# Substitutions in a minibinder against a Weaselvirus HD/PDEase domain-containing protein

The target was an HD/PDEase domain-containing protein from Weaselvirus.

Target sequence: MFNTFTKCLELAVLAHKGQIDKIGIDYINHPIAVASKTMERTNKEEVHIAAILHDVVEDTVFSIEVLRQLGVPEYSLEIIKLLTKTKGEPNIEYYRRIREHEDAKLVKIADIEHNTSKWRIDLLDDPELKERLLGKYSYAMKALNFEVE

Starting binder sequence: NKKEELVKKLIEVSRELAEKIKSGEIKSSSEAIREFAKMLSKELDEGSEDYQSILALFKIFLFLVINRGMDLEEALEVFDRYFKHVLKV

Backbone model:
Amino acid sequence: MFNTFTKCLELAVLAHKGQIDKIGIDYINHPIAVASKTMERTNKEEVHIAAILHDVVEDTVFSIEVLRQLGVPEYSLEIIKLLTKTKGEPNIEYYRRIREHEDAKLVKIADIEHNTSKWRIDLLDDPELKERLLGKYSYAMKALNFEVE
Amino acid sequence: NKKEELVKKLIEVSRELAEKIKSGEIKSSSEAIREFAKMLSKELDEGSEDYQSILALFKIFLFLVINRGMDLEEALEVFDRYFKHVLKV
């Protein structure tokens, strides 16, 4: 039964096994960092569970329904679903629905903060990729706080 | 080997710091995090991915034990595995 943070951390490690991020490190370190940052802002375990699992549906074979069958709390699944961009969804609509959900917004802000950490950005050696990612995350942070065009 | 000894040290310091918070010798989780970071900087480069990942794991460990009331020995058992995972032990 995957209804506690420590069980969901174990699940995330399993689901992300063998995945590598854009700077060539073990992908699981990203969800770990996002969960750590989220814990600084809220005490809600279901939000921490959403943070550690936030990319599982997008980046692995695990679906929302499989996570539900494993016992992941429904509120955590609600947040994960909000954070999972659907095919063809405009960025403005994606960030709007996250902005309107306080707990999903906390997780998304933590996600962006980890992705824009100076030590990670400095490891990127492609200047065009670096500029594109920084622009993307700058837009995302603005869109999470304000209505954008 | 060197990385196995580091994991043992991470567990020893994690236990010590959690116990000091519970006893009141350390007044806050922020103080414990600073102490852990000082110890860690002697073992790993502060700019490295390993340093940042281990520090994030310690913050989670401390939150679970102090703020969520997870049993200390249970938490140490769990985080021994994740420290080993990050350090590829």

All structures and binding outcomes described here were computed, and none was measured.

## Step 1: Arg68→Ser

The binder's Arg68, in helix 3, lay against the target's Glu45 in a salt bridge and hydrogen-bonded to His48. Replacing it with serine was predicted to be severely damaging, and the starting design remained the incumbent. The binder docked differently, with Ser68 touching and hydrogen-bonding to the target's Asp26. Losing arginine's long, charged side chain probably removed an anchor for the original pose.

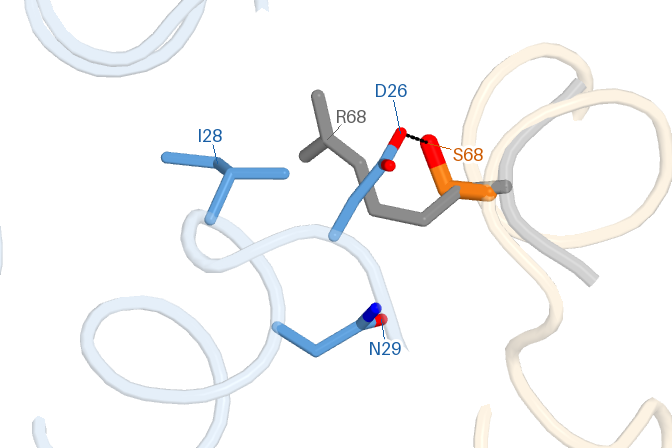
Arg68→Ser near target Asp26, Ile28 and Asn29, with the old binder laid onto the new pose (old side chain gray, new orange, target residues blue). In every panel, a dashed line is a polar contact in that particular model; the text goes by what most predictions agree on, which may be fewer bonds.

## Step 2: His85→Val

In helix 4, His85 only grazed the target's Val13, Asp26 and Ile28. Valine scored above it, and this variant became the incumbent. Val85 kept just a faint contact with Ile28, so the contacts hardly explained the gain, though a small nonpolar group may have suited the neighboring aliphatic residues better.

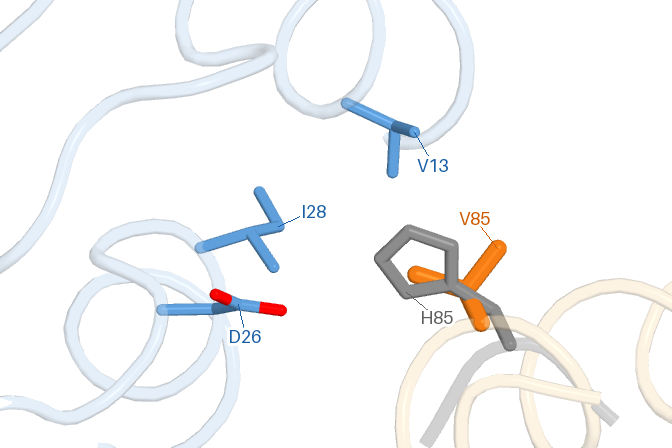
His85→Val with target Val13, Asp26 and Ile28.

## Step 3: Ser53→Asp

Ser53 of helix 3 rested against the target's Asn29. The aspartate variant was far inferior by the score and was dropped. It could not be placed reliably on the target, perhaps because a larger, charged group did not fit so close to Asn29.

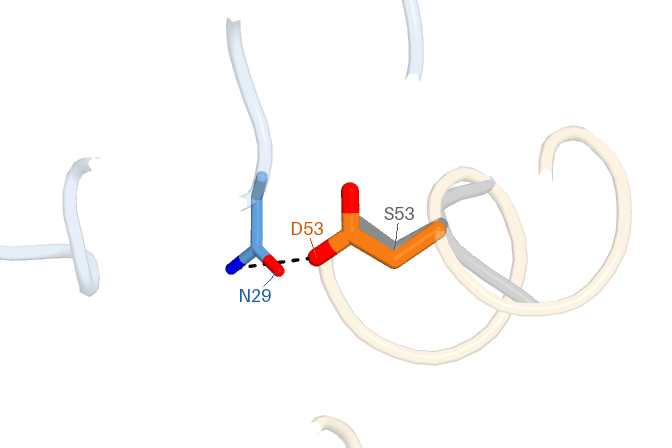
Ser53→Asp with target Asn29.

## Step 4: Gln52→Tyr

The neighboring Gln52 leaned on the target's Trp119. Tyrosine was predicted to be tolerated, with no clear gain, so glutamine stayed. Tyr52 met the same tryptophan, suggesting that either side chain could cover it adequately.

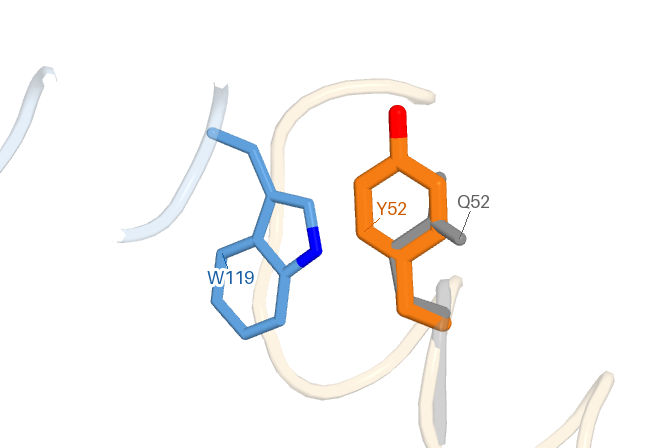
Gln52→Tyr with target Trp119.

## Step 5: Leu64→Phe

Leu64, further along helix 3, made a hydrophobic contact with the target's Phe5. With phenylalanine, the design scored far below the incumbent and was discarded. No dependable pose emerged. The substitution preserved hydrophobicity, so the ring's bulk or shape was the likelier problem.

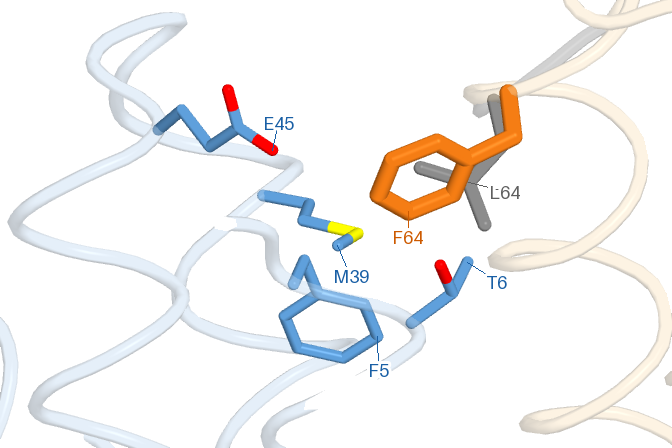
Leu64→Phe with target Phe5, Thr6, Met39 and Glu45.

## Step 6: Val86→Thr

Val86 in helix 4 brushed the target's Asn29 and Ile32. Threonine was inferior by the score and was not kept. Thr86 retained only the light touch on Asn29. Exchanging a methyl for a hydroxyl may have been unfavorable beside the nonpolar Ile32, although such faint contacts were thin evidence.

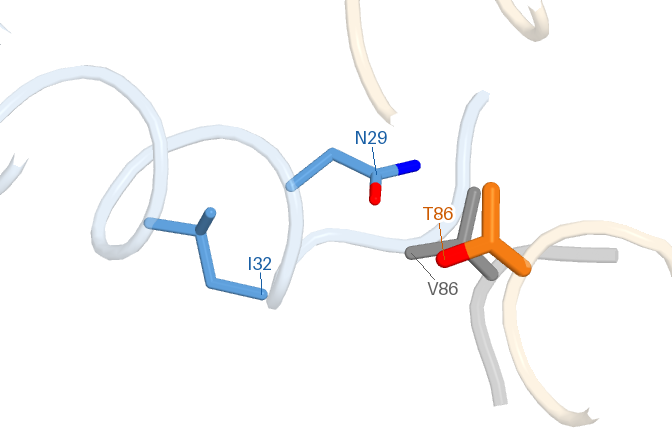
Val86→Thr with target Asn29 and Ile32.

## Step 7: Met70→Ala

From a binder loop, Met70 packed against the target's Thr6. Shortening it to alanine was predicted to be highly damaging, and the incumbent stood. Ala70 had no persistent contact with the target. The binder's Val78 now met Thr6 and its Ser53 hydrogen-bonded to Asn29, but these apparently could not replace methionine's nonpolar reach.

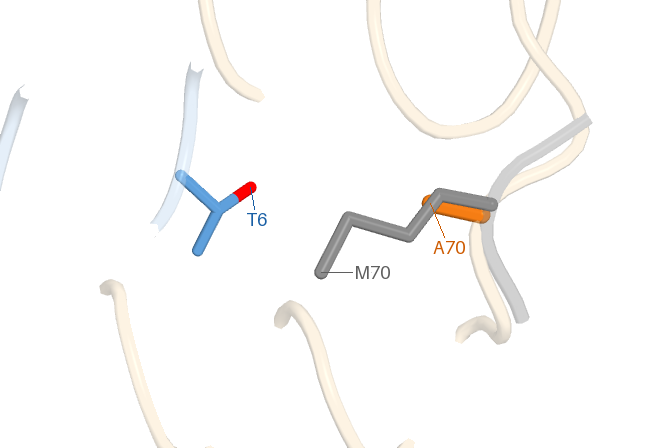
Met70→Ala with target Thr6.

## Step 8: Arg68→Lys

This substitution kept the positive charge of Arg68, the partner of the target's Glu45 and His48. The variant scored far below the incumbent, so arginine was retained. Lys68 lost both partners and hydrogen-bonded to the backbone of the target's Asn43. Elsewhere, binder Ser53, Tyr82 and Val85 gained contacts with Asn29, Glu10 and Val13, respectively. Together with the serine result, this suggested that the site needed the reach and multiple hydrogen-bond donors of arginine's guanidinium group.

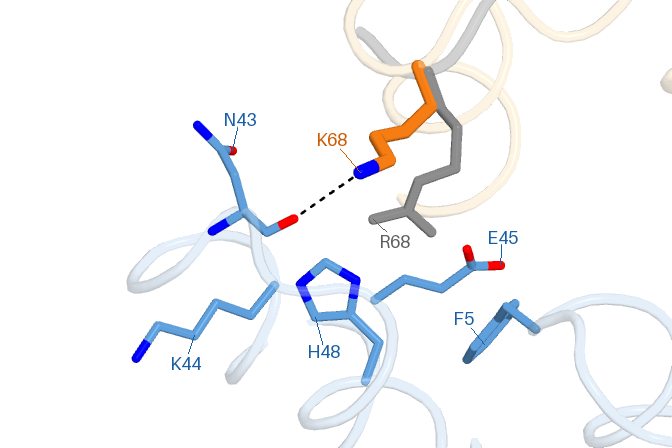
Arg68→Lys with target Phe5, Asn43, Lys44, Glu45 and His48.

## Step 9: Met70→Asn

Met70, which covered the target's Thr6, was next exchanged for polar asparagine. The result was markedly inferior by the score and was set aside. Asn70 scarcely reached Thr6, while binder Ser53, Val78 and Tyr82 gained contacts with Asn29, Thr6 and Glu10. As with alanine, the likely loss was a long hydrophobic side chain.

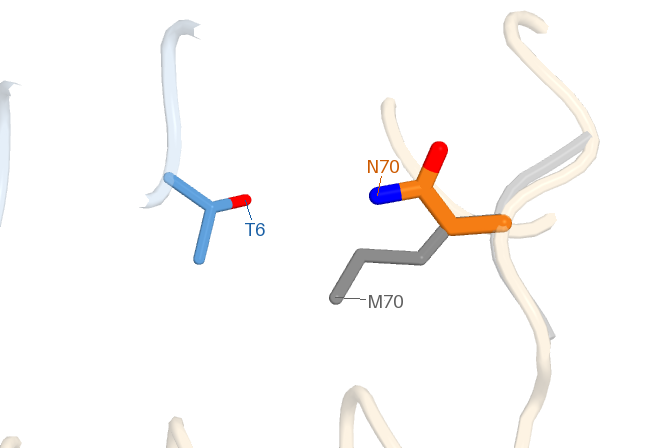
Met70→Asn with target Thr6.

## Step 10: Ile60→Lys

Ile60 of helix 3 nestled among the target's Phe5, Ile32, Ser36 and Met39. Lysine was predicted to be very damaging and was rejected. The variant had no convincing docked arrangement, probably because burying a charge in this largely hydrophobic patch was too costly.

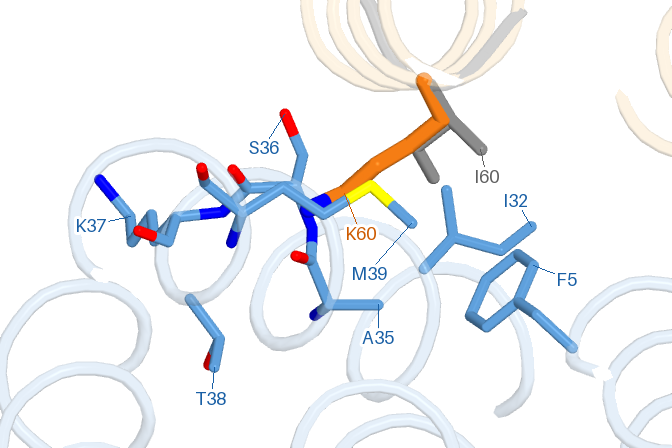
Ile60→Lys, with the variant laid onto the earlier design's pose, near target Phe5, Ile32, Ala35, Ser36, Lys37, Thr38 and Met39.

## Step 11: Glu49→Ala

In the incumbent, Glu49 of helix 3 lay against the target's Ile25 and Trp119. Alanine was predicted to be advantageous and was carried forward alongside Val85. Ala49 kept both contacts, and the binder's Ser53 gained a hydrogen bond to Asn29. That bond had also appeared in much poorer variants, so the more plausible benefit was removing a charge from beside nonpolar side chains.

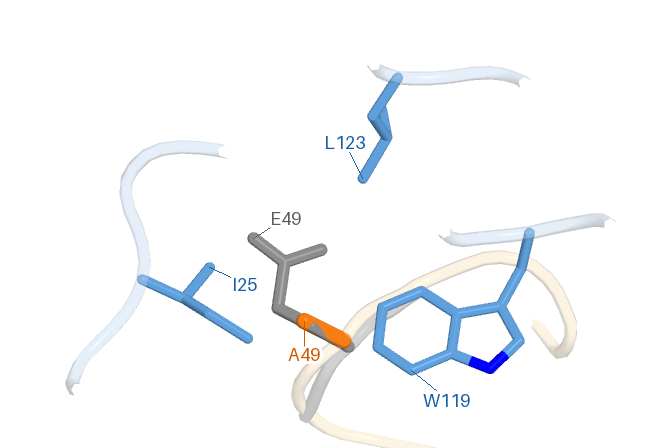
Glu49→Ala with target Ile25, Trp119 and Leu123.

## Step 12: Tyr82→Met

Tyr82 in helix 4 sat on the target's Leu9 and Val13. The methionine variant was superior by the score and became the incumbent. Met82 held both contacts and added Glu10. Nearby, binder Val78 met Thr6, Val85 met Val13, and Arg81 formed a salt bridge with Glu10, while binder Lys59 lost its salt bridge to Glu40. A slimmer, flexible side chain may have let helix 4 settle more closely onto the target.

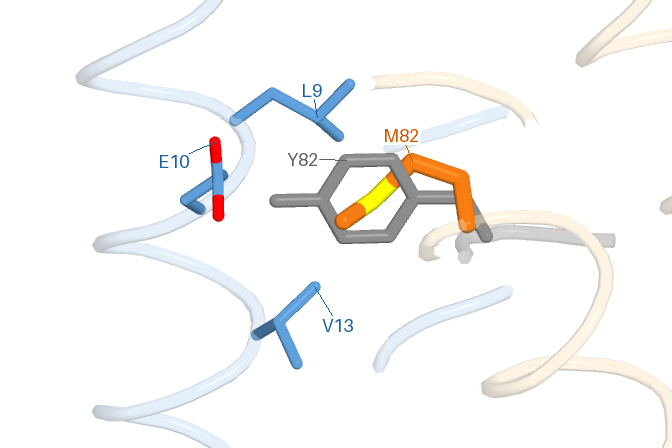
Tyr82→Met with target Leu9, Glu10 and Val13.

## Step 13: Phe63→Tyr

The ring of Phe63, in helix 3, contacted the target's Met39 and His48. Tyrosine scored about level with it and was not adopted. Tyr63 preserved both contacts and hydrogen-bonded to the target's Asn43, a bond that may only have repaid the cost of displacing water.

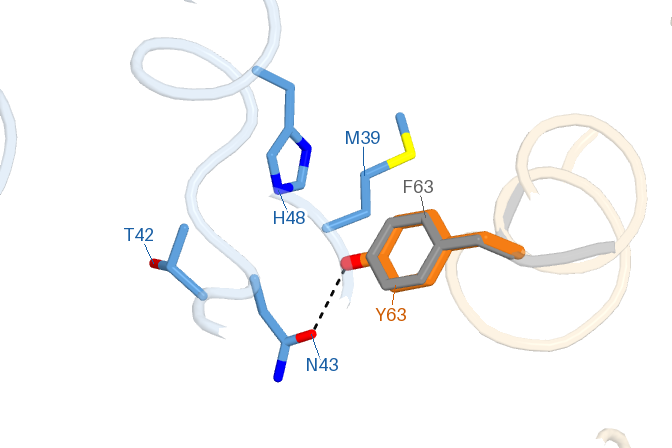
Phe63→Tyr with target Met39, Thr42, Asn43 and His48.

## Step 14: Glu46→Lys

The binder's loop residue Glu46 had no lasting contact with the target. Reversing its charge was predicted to be tolerated, leaving the incumbent unchanged. Lys46 found no partner either, which probably explained the indifference.

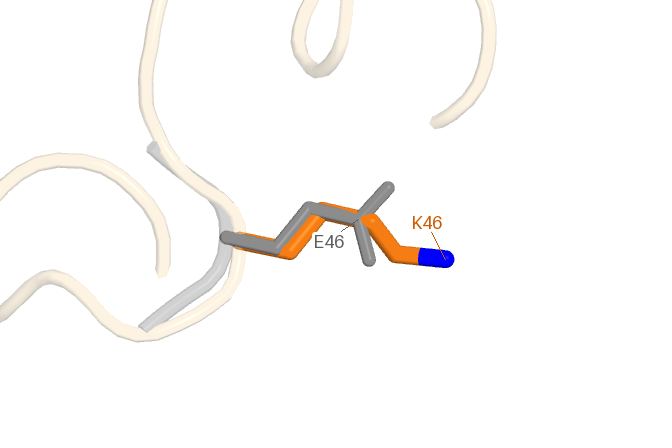
Glu46→Lys, with no target residue close enough to be drawn.

## Step 15: Phe83→Tyr

Phe83 belonged to helix 4 but did not consistently touch the target. The two designs were comparable by the score, and phenylalanine remained. Tyr83 also stayed clear of the target, so its hydroxyl presumably had little to contribute.

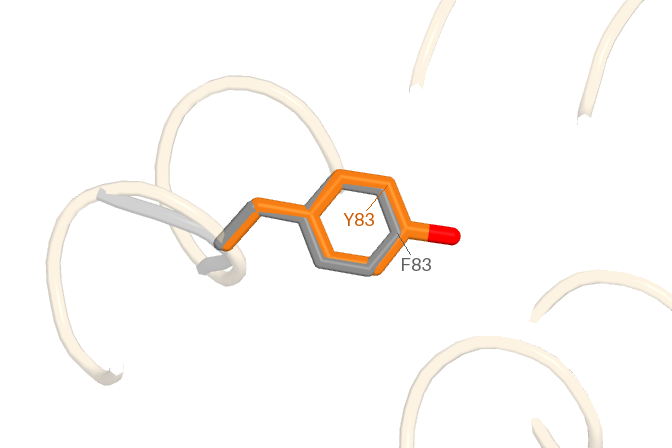
Phe83→Tyr, with no target residue near enough to show.

## Step 16: Lys88→Arg

Near the binder's C-terminus, the loop residue Lys88 formed a salt bridge with the target's Asp26. Arginine scored much the same and was not taken forward. Arg88 only skimmed Asp26, suggesting that this salt bridge counted for little.

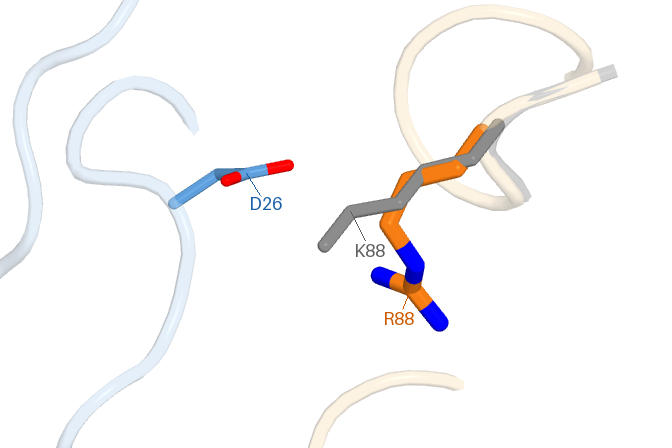
Lys88→Arg with target Asp26.

## Step 17: Val78→Thr

Val78 in helix 4 rested on the target's Thr6. Threonine was predicted to be tolerated but did not displace the incumbent. Thr78 maintained the contact, likely because it shares valine's branched shape and faced a partly polar partner.

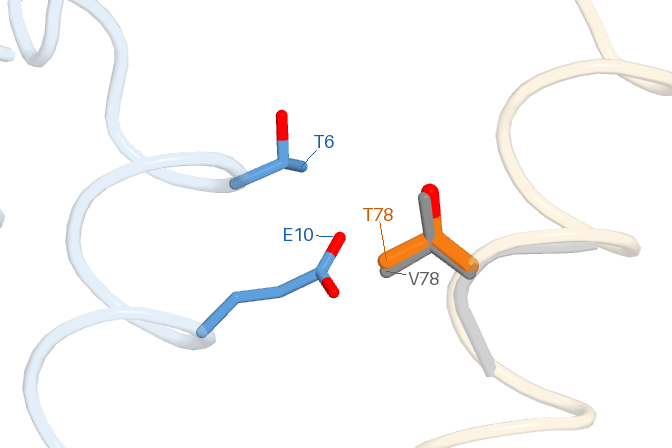
Val78→Thr with target Thr6 and Glu10.

## Step 18: Phe63→His

Histidine offered a smaller, more polar ring where Phe63 met the target's Met39 and His48. It scored on a par with the incumbent, which was kept. His63 touched both residues as well as Asn43. Taken with tyrosine, this implied that the site accepted aromatic rings of varied polarity.

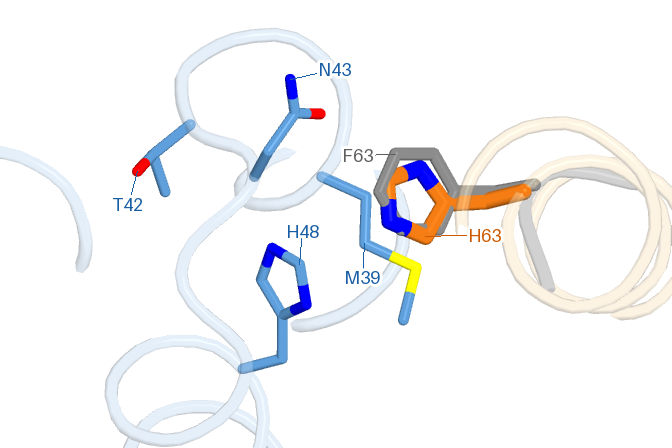
Phe63→His with target Met39, Thr42, Asn43 and His48.

## Step 19: Ser28→Thr

Ser28, in a binder loop, made no regular contact with the target. Threonine left the score essentially unchanged, and serine stayed. Thr28 was likewise out of contact, so the added methyl probably had no bearing on the interface.

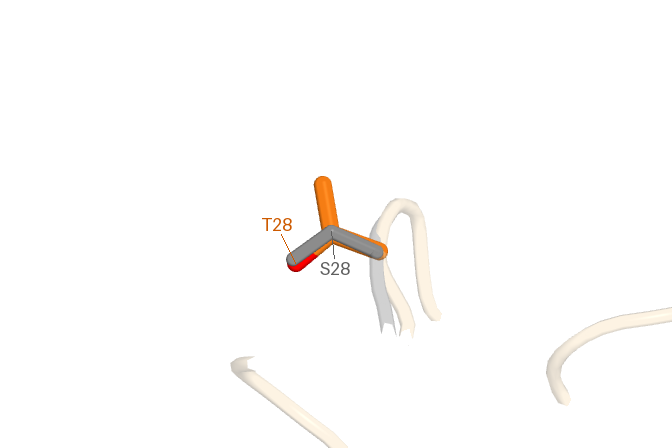
Ser28→Thr, with no target residue within drawing range.

## The final design

The best design carried His85→Val + Glu49→Ala + Tyr82→Met. It scored far above the starting binder and had a confidently predicted interface.

Final binder sequence: NKKEELVKKLIEVSRELAEKIKSGEIKSSSEAIREFAKMLSKELDEGSADYQSILALFKIFLFLVINRGMDLEEALEVFDRMFKVVLKV

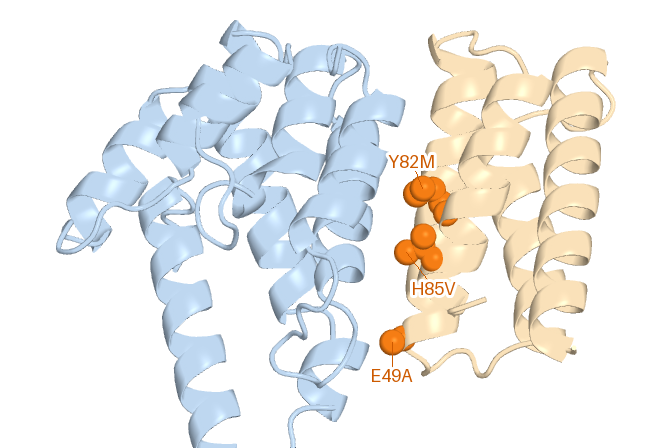
The final complex, with the target pale blue, the binder pale orange and the side chains that differ from the start as orange spheres.

## What the predictions favor

The predictions favor aliphatic side chains at the center of helix 3: Ile60 against the target's Phe5, Ile32, Ser36 and Met39, and Leu64 against Phe5. The binder's Arg68 appears to anchor the pose at Glu45 and His48, and its Met70 supplies long, nonpolar cover for Thr6. Binder Leu57 on Ile32 and Phe79 on Leu9 extend the modelled packing but were never varied.

Around these, the models prefer a small uncharged residue at binder position 49, facing Ile25 and Trp119, and serine at 53, beside Asn29. In helix 4 they favor flexible methionine at 82, over Leu9, Glu10 and Val13, and valine at 85 and 86. Position 63 accepts several aromatic rings, and 52, 78 and 88 also allow some latitude.

The predictions argue against charge at binder positions 53 and 60, a bulky ring at 64, a short side chain at 70, a hydroxyl at 86, and replacing Arg68, even with lysine.